# Mutating a minibinder against a viral deoxynucleoside kinase domain

The target is a deoxynucleoside kinase domain-containing protein from Virus NIOZ-UU159, and the sequence used here may be one domain of it.

Target sequence: MIDYVVSIINSKMTIITIDGNIGSGKSTLLNYIHKNNKIAIDLEPVENWELHLKKLYDNNNKSSSYNFQIKVWLDRCWVQEKSNNILMLMERSPYFIKSVFVENAKNEKSITSDEYDTLQSLYKKTDILWEPSGYIYLRSDPEQCYKRCIKRGRESEKNITLEYIIDIHNLHEEKYLKAVKDNMNIIVIDIENKSITEIANEITNNYIRKLNTLKN

The site is a mostly helical surface where aromatic and aliphatic side chains lie among charged and polar ones. The binder has 71 residues and meets this surface with its first and third helices.

Starting binder sequence: QDEDERELAARLLAFLLQLFRRLGYTIGPDDPDLVALLRAIRGKTFAETVAELHRFFDRIIERRRRRRRRR

A model of the two together, with the target as the first chain:
Amino acid sequence: MIDYVVSIINSKMTIITIDGNIGSGKSTLLNYIHKNNKIAIDLEPVENWELHLKKLYDNNNKSSSYNFQIKVWLDRCWVQEKSNNILMLMERSPYFIKSVFVENAKNEKSITSDEYDTLQSLYKKTDILWEPSGYIYLRSDPEQCYKRCIKRGRESEKNITLEYIIDIHNLHEEKYLKAVKDNMNIIVIDIENKSITEIANEITNNYIRKLNTLKN
Amino acid sequence: QDEDERELAARLLAFLLQLFRRLGYTIGPDDPDLVALLRAIRGKTFAETVAELHRFFDRIIERRRRRRRRR
């Protein structure tokens, strides 16, 4: 009975998440690893979020913020049927989305307490379907994250502020420390002064080894 | 915008039905709780609709727990 249940659970795809602030280089790193290591990736569909992100950063509509959080949950937390691969790297985990972006929306009063509670309950339902085998937090200075956002020039990010990026950075740091305290399978990579090749090698060497250990 | 909200609500319902299926419980189109849900969300705001969908999930889980206890 127990071995049958464990076998069903272990037949699912292994997911490792790449987490970090807006402008921390997650998509660039994921594309690099995919191209050079043939590891499946799942990127944030930011093109599909463009209108919602613009409204969020323009601070024009609170109901759009809740609608956007529901859309993000639907787009990111329903992964099971996307790949035939054994391993996938996913851009941003449900844990960091709920712990950082949903939390920030509550702190800014962009969502009500009832909306917050409903979102937290929905993220708990995700845990029934799947959970990441490990987390990689890309730590970057928030001023550098802001500069990268400005340099890449997405229309949806036109009105993003340094203050917002600092708030998101601080929540990432807080929740990373909590994840460590809770013994989650998480590592941090400080990306300042590292090439993309160095970061990618750190990931593939560390997480390939850890992944093999956990499966056994 | 209303069209986007309707799409999000439909996707949320589809997710919940798939979740139940993975838990070994299939909800058919004639299920009385599903029929009641579809009536309850007519004309509701998006936030009200999401709340009804969340309550629907809880109702189905409780219904399954009652059946398991009676066995």
């Amino acid at each position: 009975m127990i071995d049958y249940v464990v076998s069903i659970i272990n037949s699912k795809m292994t997911i490792i998440t790449i987490d970090g602030n807006i402008g921390s280089g997650k998509s660039t790193l994921l594309n690099y690893i995919h191209k050079n290591n043939k590891i499946a990736i799942d990127l944030e569909p930011v093109e599909n979020w463009e209108l919602h992100l613009k409204k969020l950063y323009d601070n024009n509509n609170k109901s759009s913020s809740y609608n956007f959080q529901i859309k993000v949950w639907l787009d990111r937390c329903w992964v099971q049927e996307k790949s035939n691969n054994i391993l996938m790297l996913m851009e941003r985990s449900p844990y960091f989305i709920k712990s950082v972006f949903v939390e920030n929306a509550k702190n800014e009063k962009s969502i009500t307490s009832d909306e917050y509670d409903t979102l937290q309950s929905l993220y708990k339902k995700t845990d029934i379907l799947w959970e990441p085998s490990g987390y990689i937090y890309l730590r970057s200075d928030p001023e550098q994250c802001y500069k990268r956002c400005i340099k890449r020039g997405r229309e949806s990010e036109k009105n993003i502020t340094l203050e917002y990026i600092i708030d998101i950075h601080n929540l990432h740091e807080e929740k990373y420390l909590k994840a460590v305290k809770d013994n989650m399978n998480i590592i941090v990579i400080d990306i300042e002064n590292k090439s993309i090749t160095e970061i990618a090698n750190e990931i593939t060497n560390n997480y390939i080894r850890k992944l093999n250990t956990l499966k056994n | 915008q209303d069209e986007d909200e309707r799409e999000l609500a439909a996707r949320l319902l589809a997710f919940l039905l798939q979740l139940f299926r993975r838990l070994g419980y299939t909800i058919g189109p004639d299920d009385p709780d599903l029929v009641a849900l579809l009536r309850a969300i007519r004309g509701k705001t998006f936030a009200e609709t999401v709340a009804e969908l969340h309550r629907f999930f809880d109702r189905i889980i409780e219904r399954r727990r009652r059946r398991r206890r009676r066995r």

Binder helix 1 lies along target K71, W73, L74, W78 and L129, while helix 3 runs from target Y66 to S121 and K125. All structures and binding outcomes here are computed, and none is measured. Each mutant is made from, and compared with, the best design so far, called the template. Mutations always refer to the binder.

## Helix 1 arginines and their surroundings

The first mutant is Q1->I + R11->L. Binder Q1 sits in a loop without a lasting target contact, while R11 lies against target L74 and forms a salt bridge with D75, close to the like charge of K71. The mutant underperforms badly in silico and cannot be placed on the target with confidence. Losing the salt bridge may cost more than relieving the repulsion gains, although the two mutations are not separated.

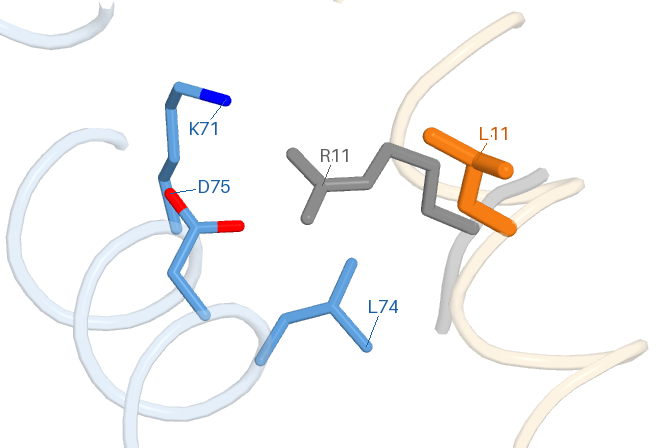
R11->L beside target K71, L74 and D75, with the old side chain gray, the new one orange and target residues blue. Dashes in these pictures mark polar contacts in a single prediction; the discussion ignores those that don't recur across predictions.

In L8->R + R22->N, both mutations fall on helix 1, where L8 rests on target K71 and R22 on target Q80 and L129. The pair is predicted to weaken binding greatly, leaving no reliable binding mode. An arginine at position 8 would bring more positive charge toward target K71, and asparagine may be too short to replace R22.

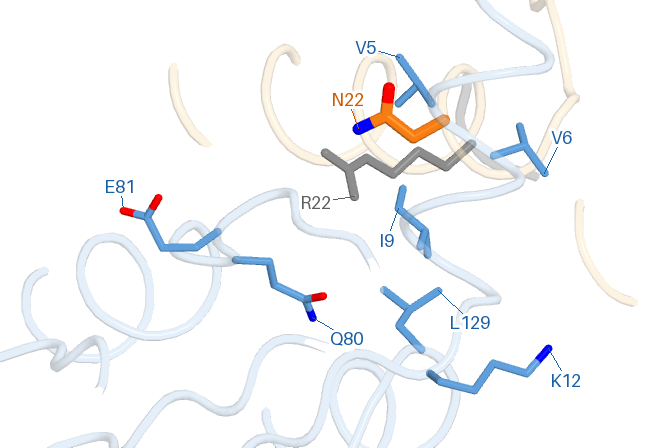
R22->N, with target residues including I9, Q80 and L129.

R11->M + L16->M + F46->Y alters the arginine paired with target D75, a helix 1 leucine that grazes target K125, and a helix 3 ring seated on target Y66, N67 and I70. By the score it is far inferior, and its placement is uncertain. Methionine cannot keep the salt bridge, and the tyrosine hydroxyl may fit poorly, but no single cause is isolated.

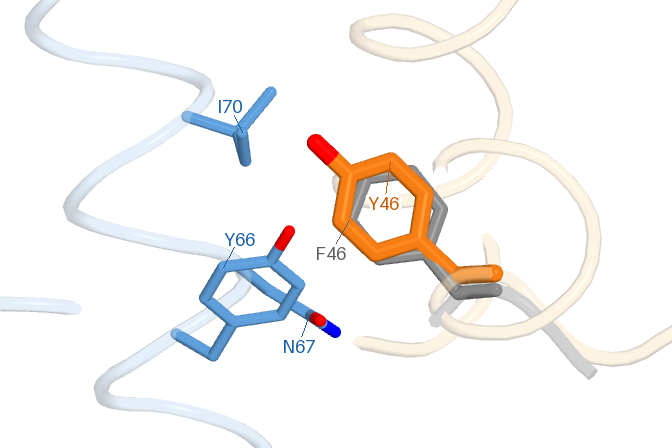
F46->Y laid onto the template's pose, next to target Y66, N67 and I70.

R22->W + D58->Q replaces the arginine lying on target Q80 and L129, along with a helix 3 aspartate that only brushes target K125. Predicted binding is much weaker, with no dependable complex. A rigid indole may be a poor substitute for flexible arginine, and glutamine gives up a negative charge near the target lysine.

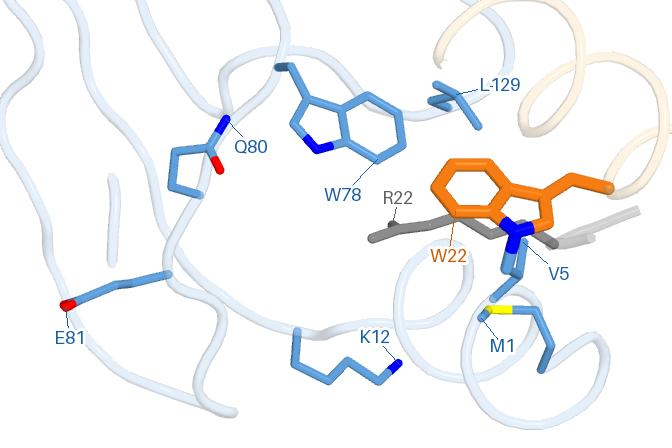
R22->W among target W78, Q80, E81 and L129.

## Around target Y66, W73 and W78

The next mutant is A9->V + L12->T + A47->S. On helix 1, A9 has no persistent target contact and L12 touches target W73 and L74. On helix 3, A47 touches target Y66. This combination outperforms the template in silico, and all three mutations are carried forward.

Binder V9 still has no steady partner, T12 keeps target W73 but loses L74, and S47 keeps target Y66 while adding packing and a hydrogen bond to E115. Elsewhere, binder D58 gains a salt bridge with target K125, and binder R22 loses its packing on target L129. The new polar pairings plausibly account for the gain, though no one mutation can be credited.

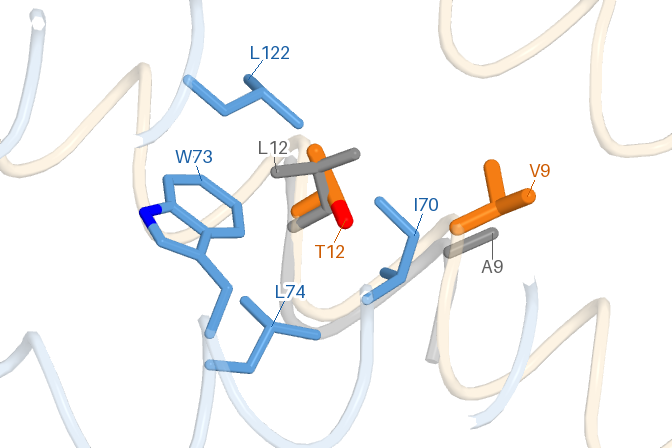
L12->T and A9->V, with target I70, W73, L74 and L122.

R11->H + F15->M + F46->I changes the partner of target D75 and two binder rings: F15, set against target W73, W78 and L129, and F46, against target Y66, N67 and I70. The result is far inferior by the score and has no trustworthy placement. Histidine is shorter than arginine and mostly neutral, and the two aliphatic replacements may cover the target's aromatic patches less well.

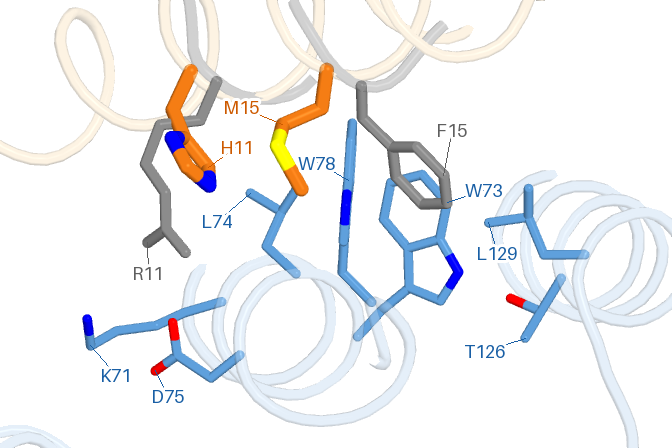
F15->M and R11->H laid onto the template's pose, near target W73, D75, W78 and L129.

R11->W + F15->W + F57->T puts tryptophans at the helix 1 positions facing target D75 and W78, and shrinks the helix 3 residue lying on target K125. It underperforms heavily in silico, and no convincing complex forms. Crowding on helix 1, the missing salt bridge and reduced packing on helix 3 could each contribute.

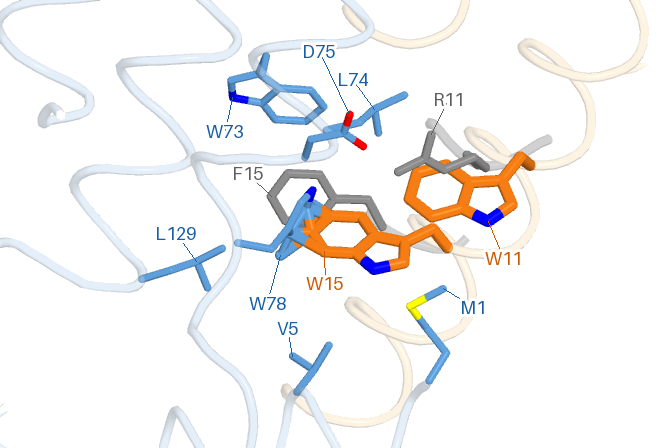
F15->W and R11->W, with target W73, L74, D75 and W78.

## Along target S121 to L129

R22->N + F46->L + F57->R spans both contacting helices. In this template R22 only skims target V5, I9 and L129, whereas F46 presses on target Y66, N67 and I70, and F57 on target K125. These mutations are predicted to weaken binding sharply, and the binder's position becomes uncertain. Two rings are lost, and the new arginine may repel target K125.

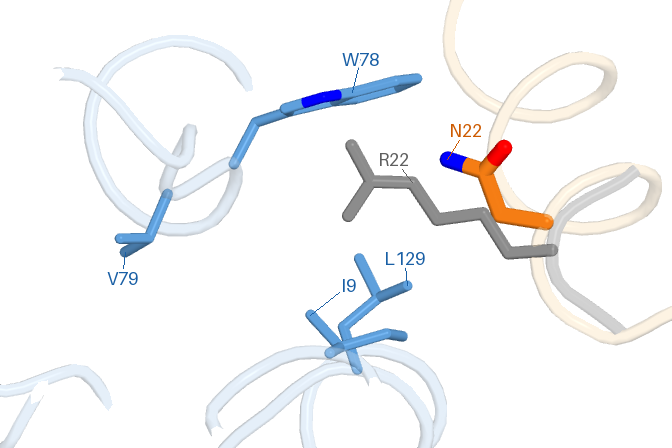
R22->N laid onto the template's pose, with target I9, W78, V79 and L129.

In Q18->L + R22->V + F57->Q, the old glutamine lies on target W78, the arginine grazes target V5, I9 and L129, and the phenylalanine covers target K125. The score puts this mutant far below the template, with no reliable pose. Replacing the F57 ring with a polar group is one possible cause, but the helix 1 mutations cannot be judged separately here.

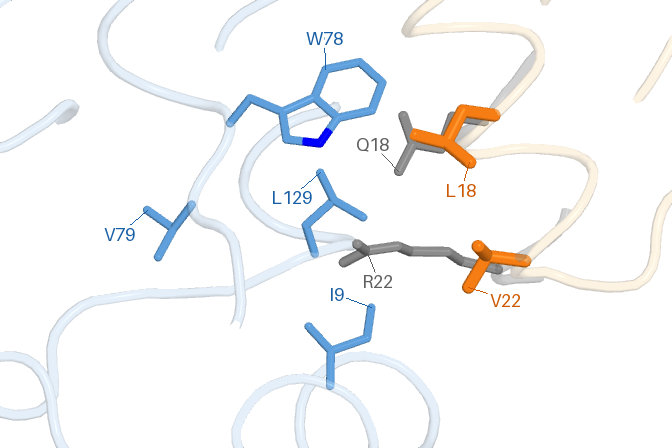
R22->V and Q18->L laid onto the template's pose, near target I9, W78 and L129.

L16->Q changes just one helix 1 residue, which makes only glancing contact with target K125. It underperforms by a wide margin in silico and yields no confident complex. So slight a contact does not explain the loss. The leucine may instead support the binder's own hydrophobic packing, which glutamine would disturb.

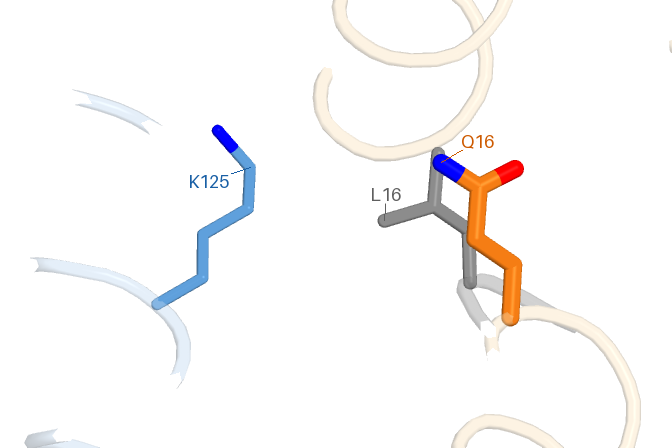
L16->Q beside target K125.

H54->D acts on helix 3, where the histidine rests on target S121 and hydrogen-bonds to both S121 and K125. The mutation is predicted to strengthen binding greatly, and it joins the template.

Binder D54 keeps the hydrogen bond to target S121, packs against L122 and forms a salt bridge with K125. Since nothing else is mutated, the gain belongs to this substitution. The likely reason is charge complementarity: a carboxylate suits the lysine better than a mostly neutral histidine does, and can still accept a hydrogen bond from the serine.

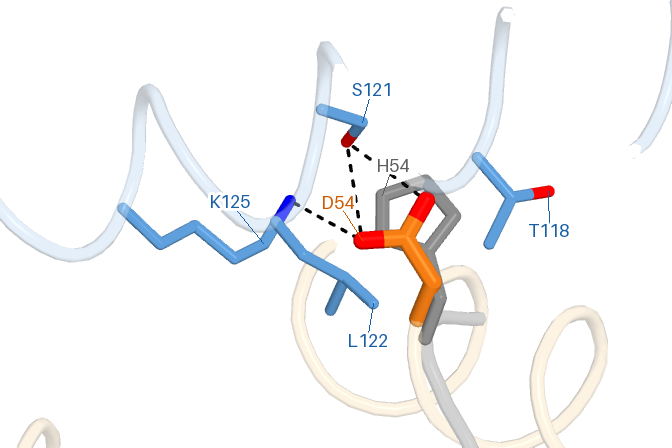
H54->D with target T118, S121, L122 and K125.

## The target helix from Y66 to D75

L8->W + R11->W + F46->L changes three residues facing one target helix. Binder L8 now touches target N67 and K71, R11 engages target L74 and D75, and F46 meets target Y66, N67 and I70. The mutant is far inferior by the score, and its position on the target is unresolved. Indoles on neighboring turns may be too bulky, and the salt bridge and the F46 ring are removed as well.

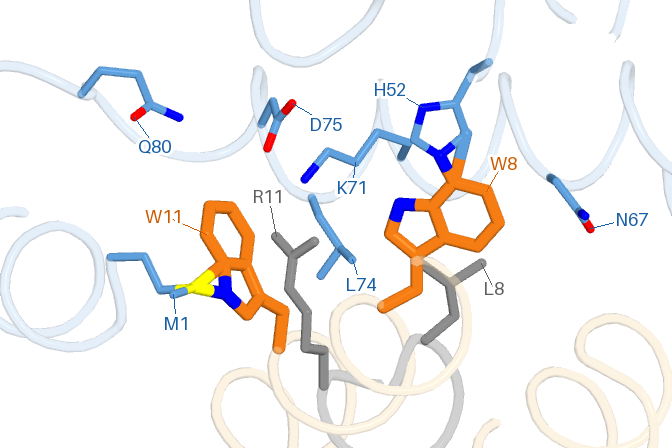
L8->W and R11->W, with target N67, K71, L74 and D75.

L8->M + F15->M + F46->Y makes chemically conservative swaps at the residues lying on target N67 and K71, on W73, W78 and L129, and on Y66, N67 and I70, respectively. Predicted binding weakens severely. The binder shifts, none of the new side chains holds a steady target contact, and binder T12 loses target W73. This suggests that side-chain shape matters at one or more of these positions, beyond hydrophobicity alone.

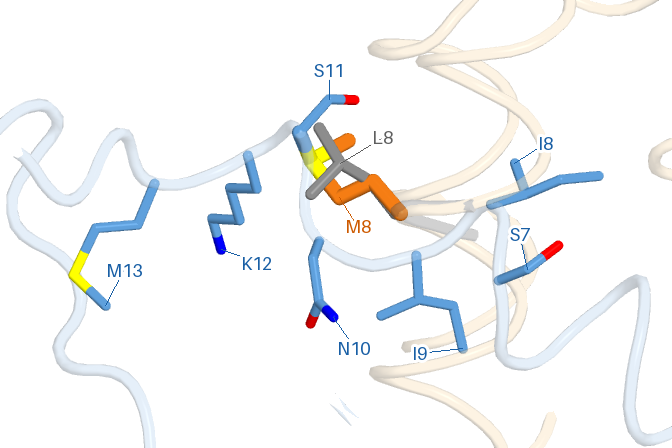
L8->M, with the old binder laid onto the new pose, near target S7 through M13.

## Around target K125, I128 and W78

F57->Q, now tested alone, replaces the helix 3 ring that lies against target K125 and I128. In silico it greatly underperforms the template and has no dependable binding mode. The ring probably covers the nonpolar stem of the lysine and the nearby isoleucine, a role that the threonine and arginine tried earlier would also fill poorly.

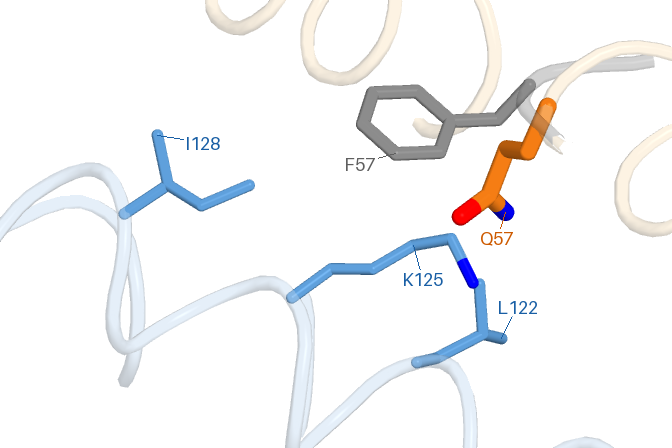
F57->Q laid onto the template's pose, with target L122, K125 and I128.

In Q18->L + F56->W, the helix 1 glutamine by now only brushes target V6 and L129, and the helix 3 phenylalanine has no stable target contact. The mutant is superior by the score, and both mutations are kept.

Binder L18 settles against target V5, I9, W78 and L129, while W56 still makes no steady contact. Binder R11 also gains a hydrogen bond to the backbone of target L74, and binder L16 now packs against target K125. Leucine appears to suit this nonpolar patch, although an indirect contribution from W56 cannot be excluded. The earlier mutant with Q18->L also carried F57->Q, which is very costly alone and may have masked any benefit.

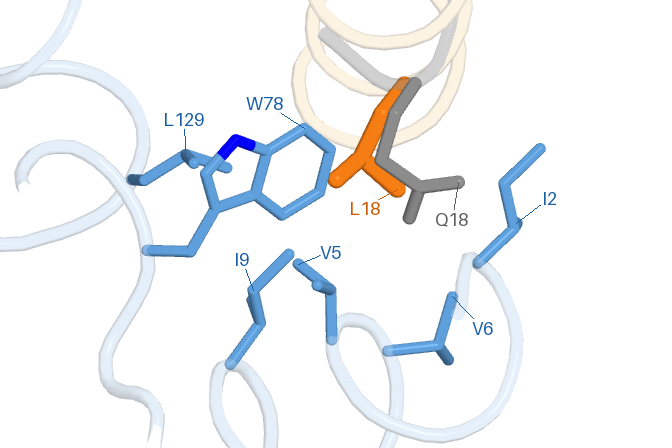
Q18->L among target V5, V6, I9, W78 and L129.

## The whole interface

The best design carries A9->V + L12->T + Q18->L + A47->S + H54->D + F56->W. It far outperforms the starting binder in silico, and its interface is predicted with confidence.

Final binder sequence: QDEDERELVARTLAFLLLLFRRLGYTIGPDDPDLVALLRAIRGKTFSETVAELDRWFDRIIERRRRRRRRR

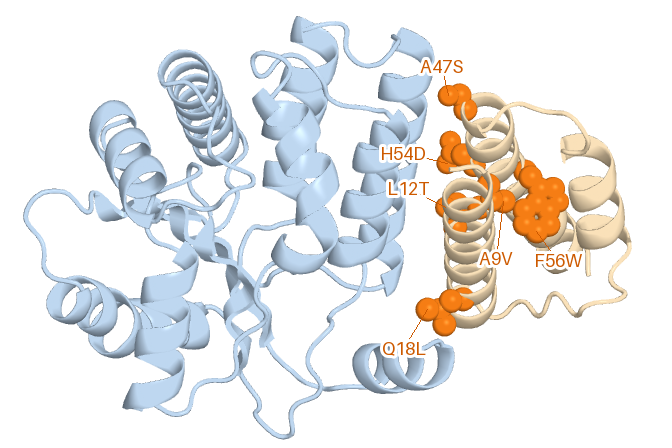
The final complex, with the target pale blue, the binder pale orange and side chains that differ from the start shown as orange spheres.

The predictions favor a binder that covers the target's nonpolar surfaces with well-fitted side chains. On helix 1, these are L8 against target K71 and L74, F15 against target W73 and W78, and L18 and L19 around target L129. On helix 3, they are F46 against target Y66 and I70, and F57 against target K125 and I128.

They also favor matched polar partners: an arginine at binder position 11 for target D75, a small hydroxyl group at 47 for target E115, and aspartates at 54 and 58 for target K125. Single mutations give the clearest support to binder D54, F57 and L16, while the other preferences rest on combined mutations or modelled contacts.

The predictions argue against polar replacements at binder positions 16 and 57. Less directly, they disfavor replacing L8, R11, F15, R22 or F46, since every mutant that does so fares much worse, even when the new side chains resemble the old.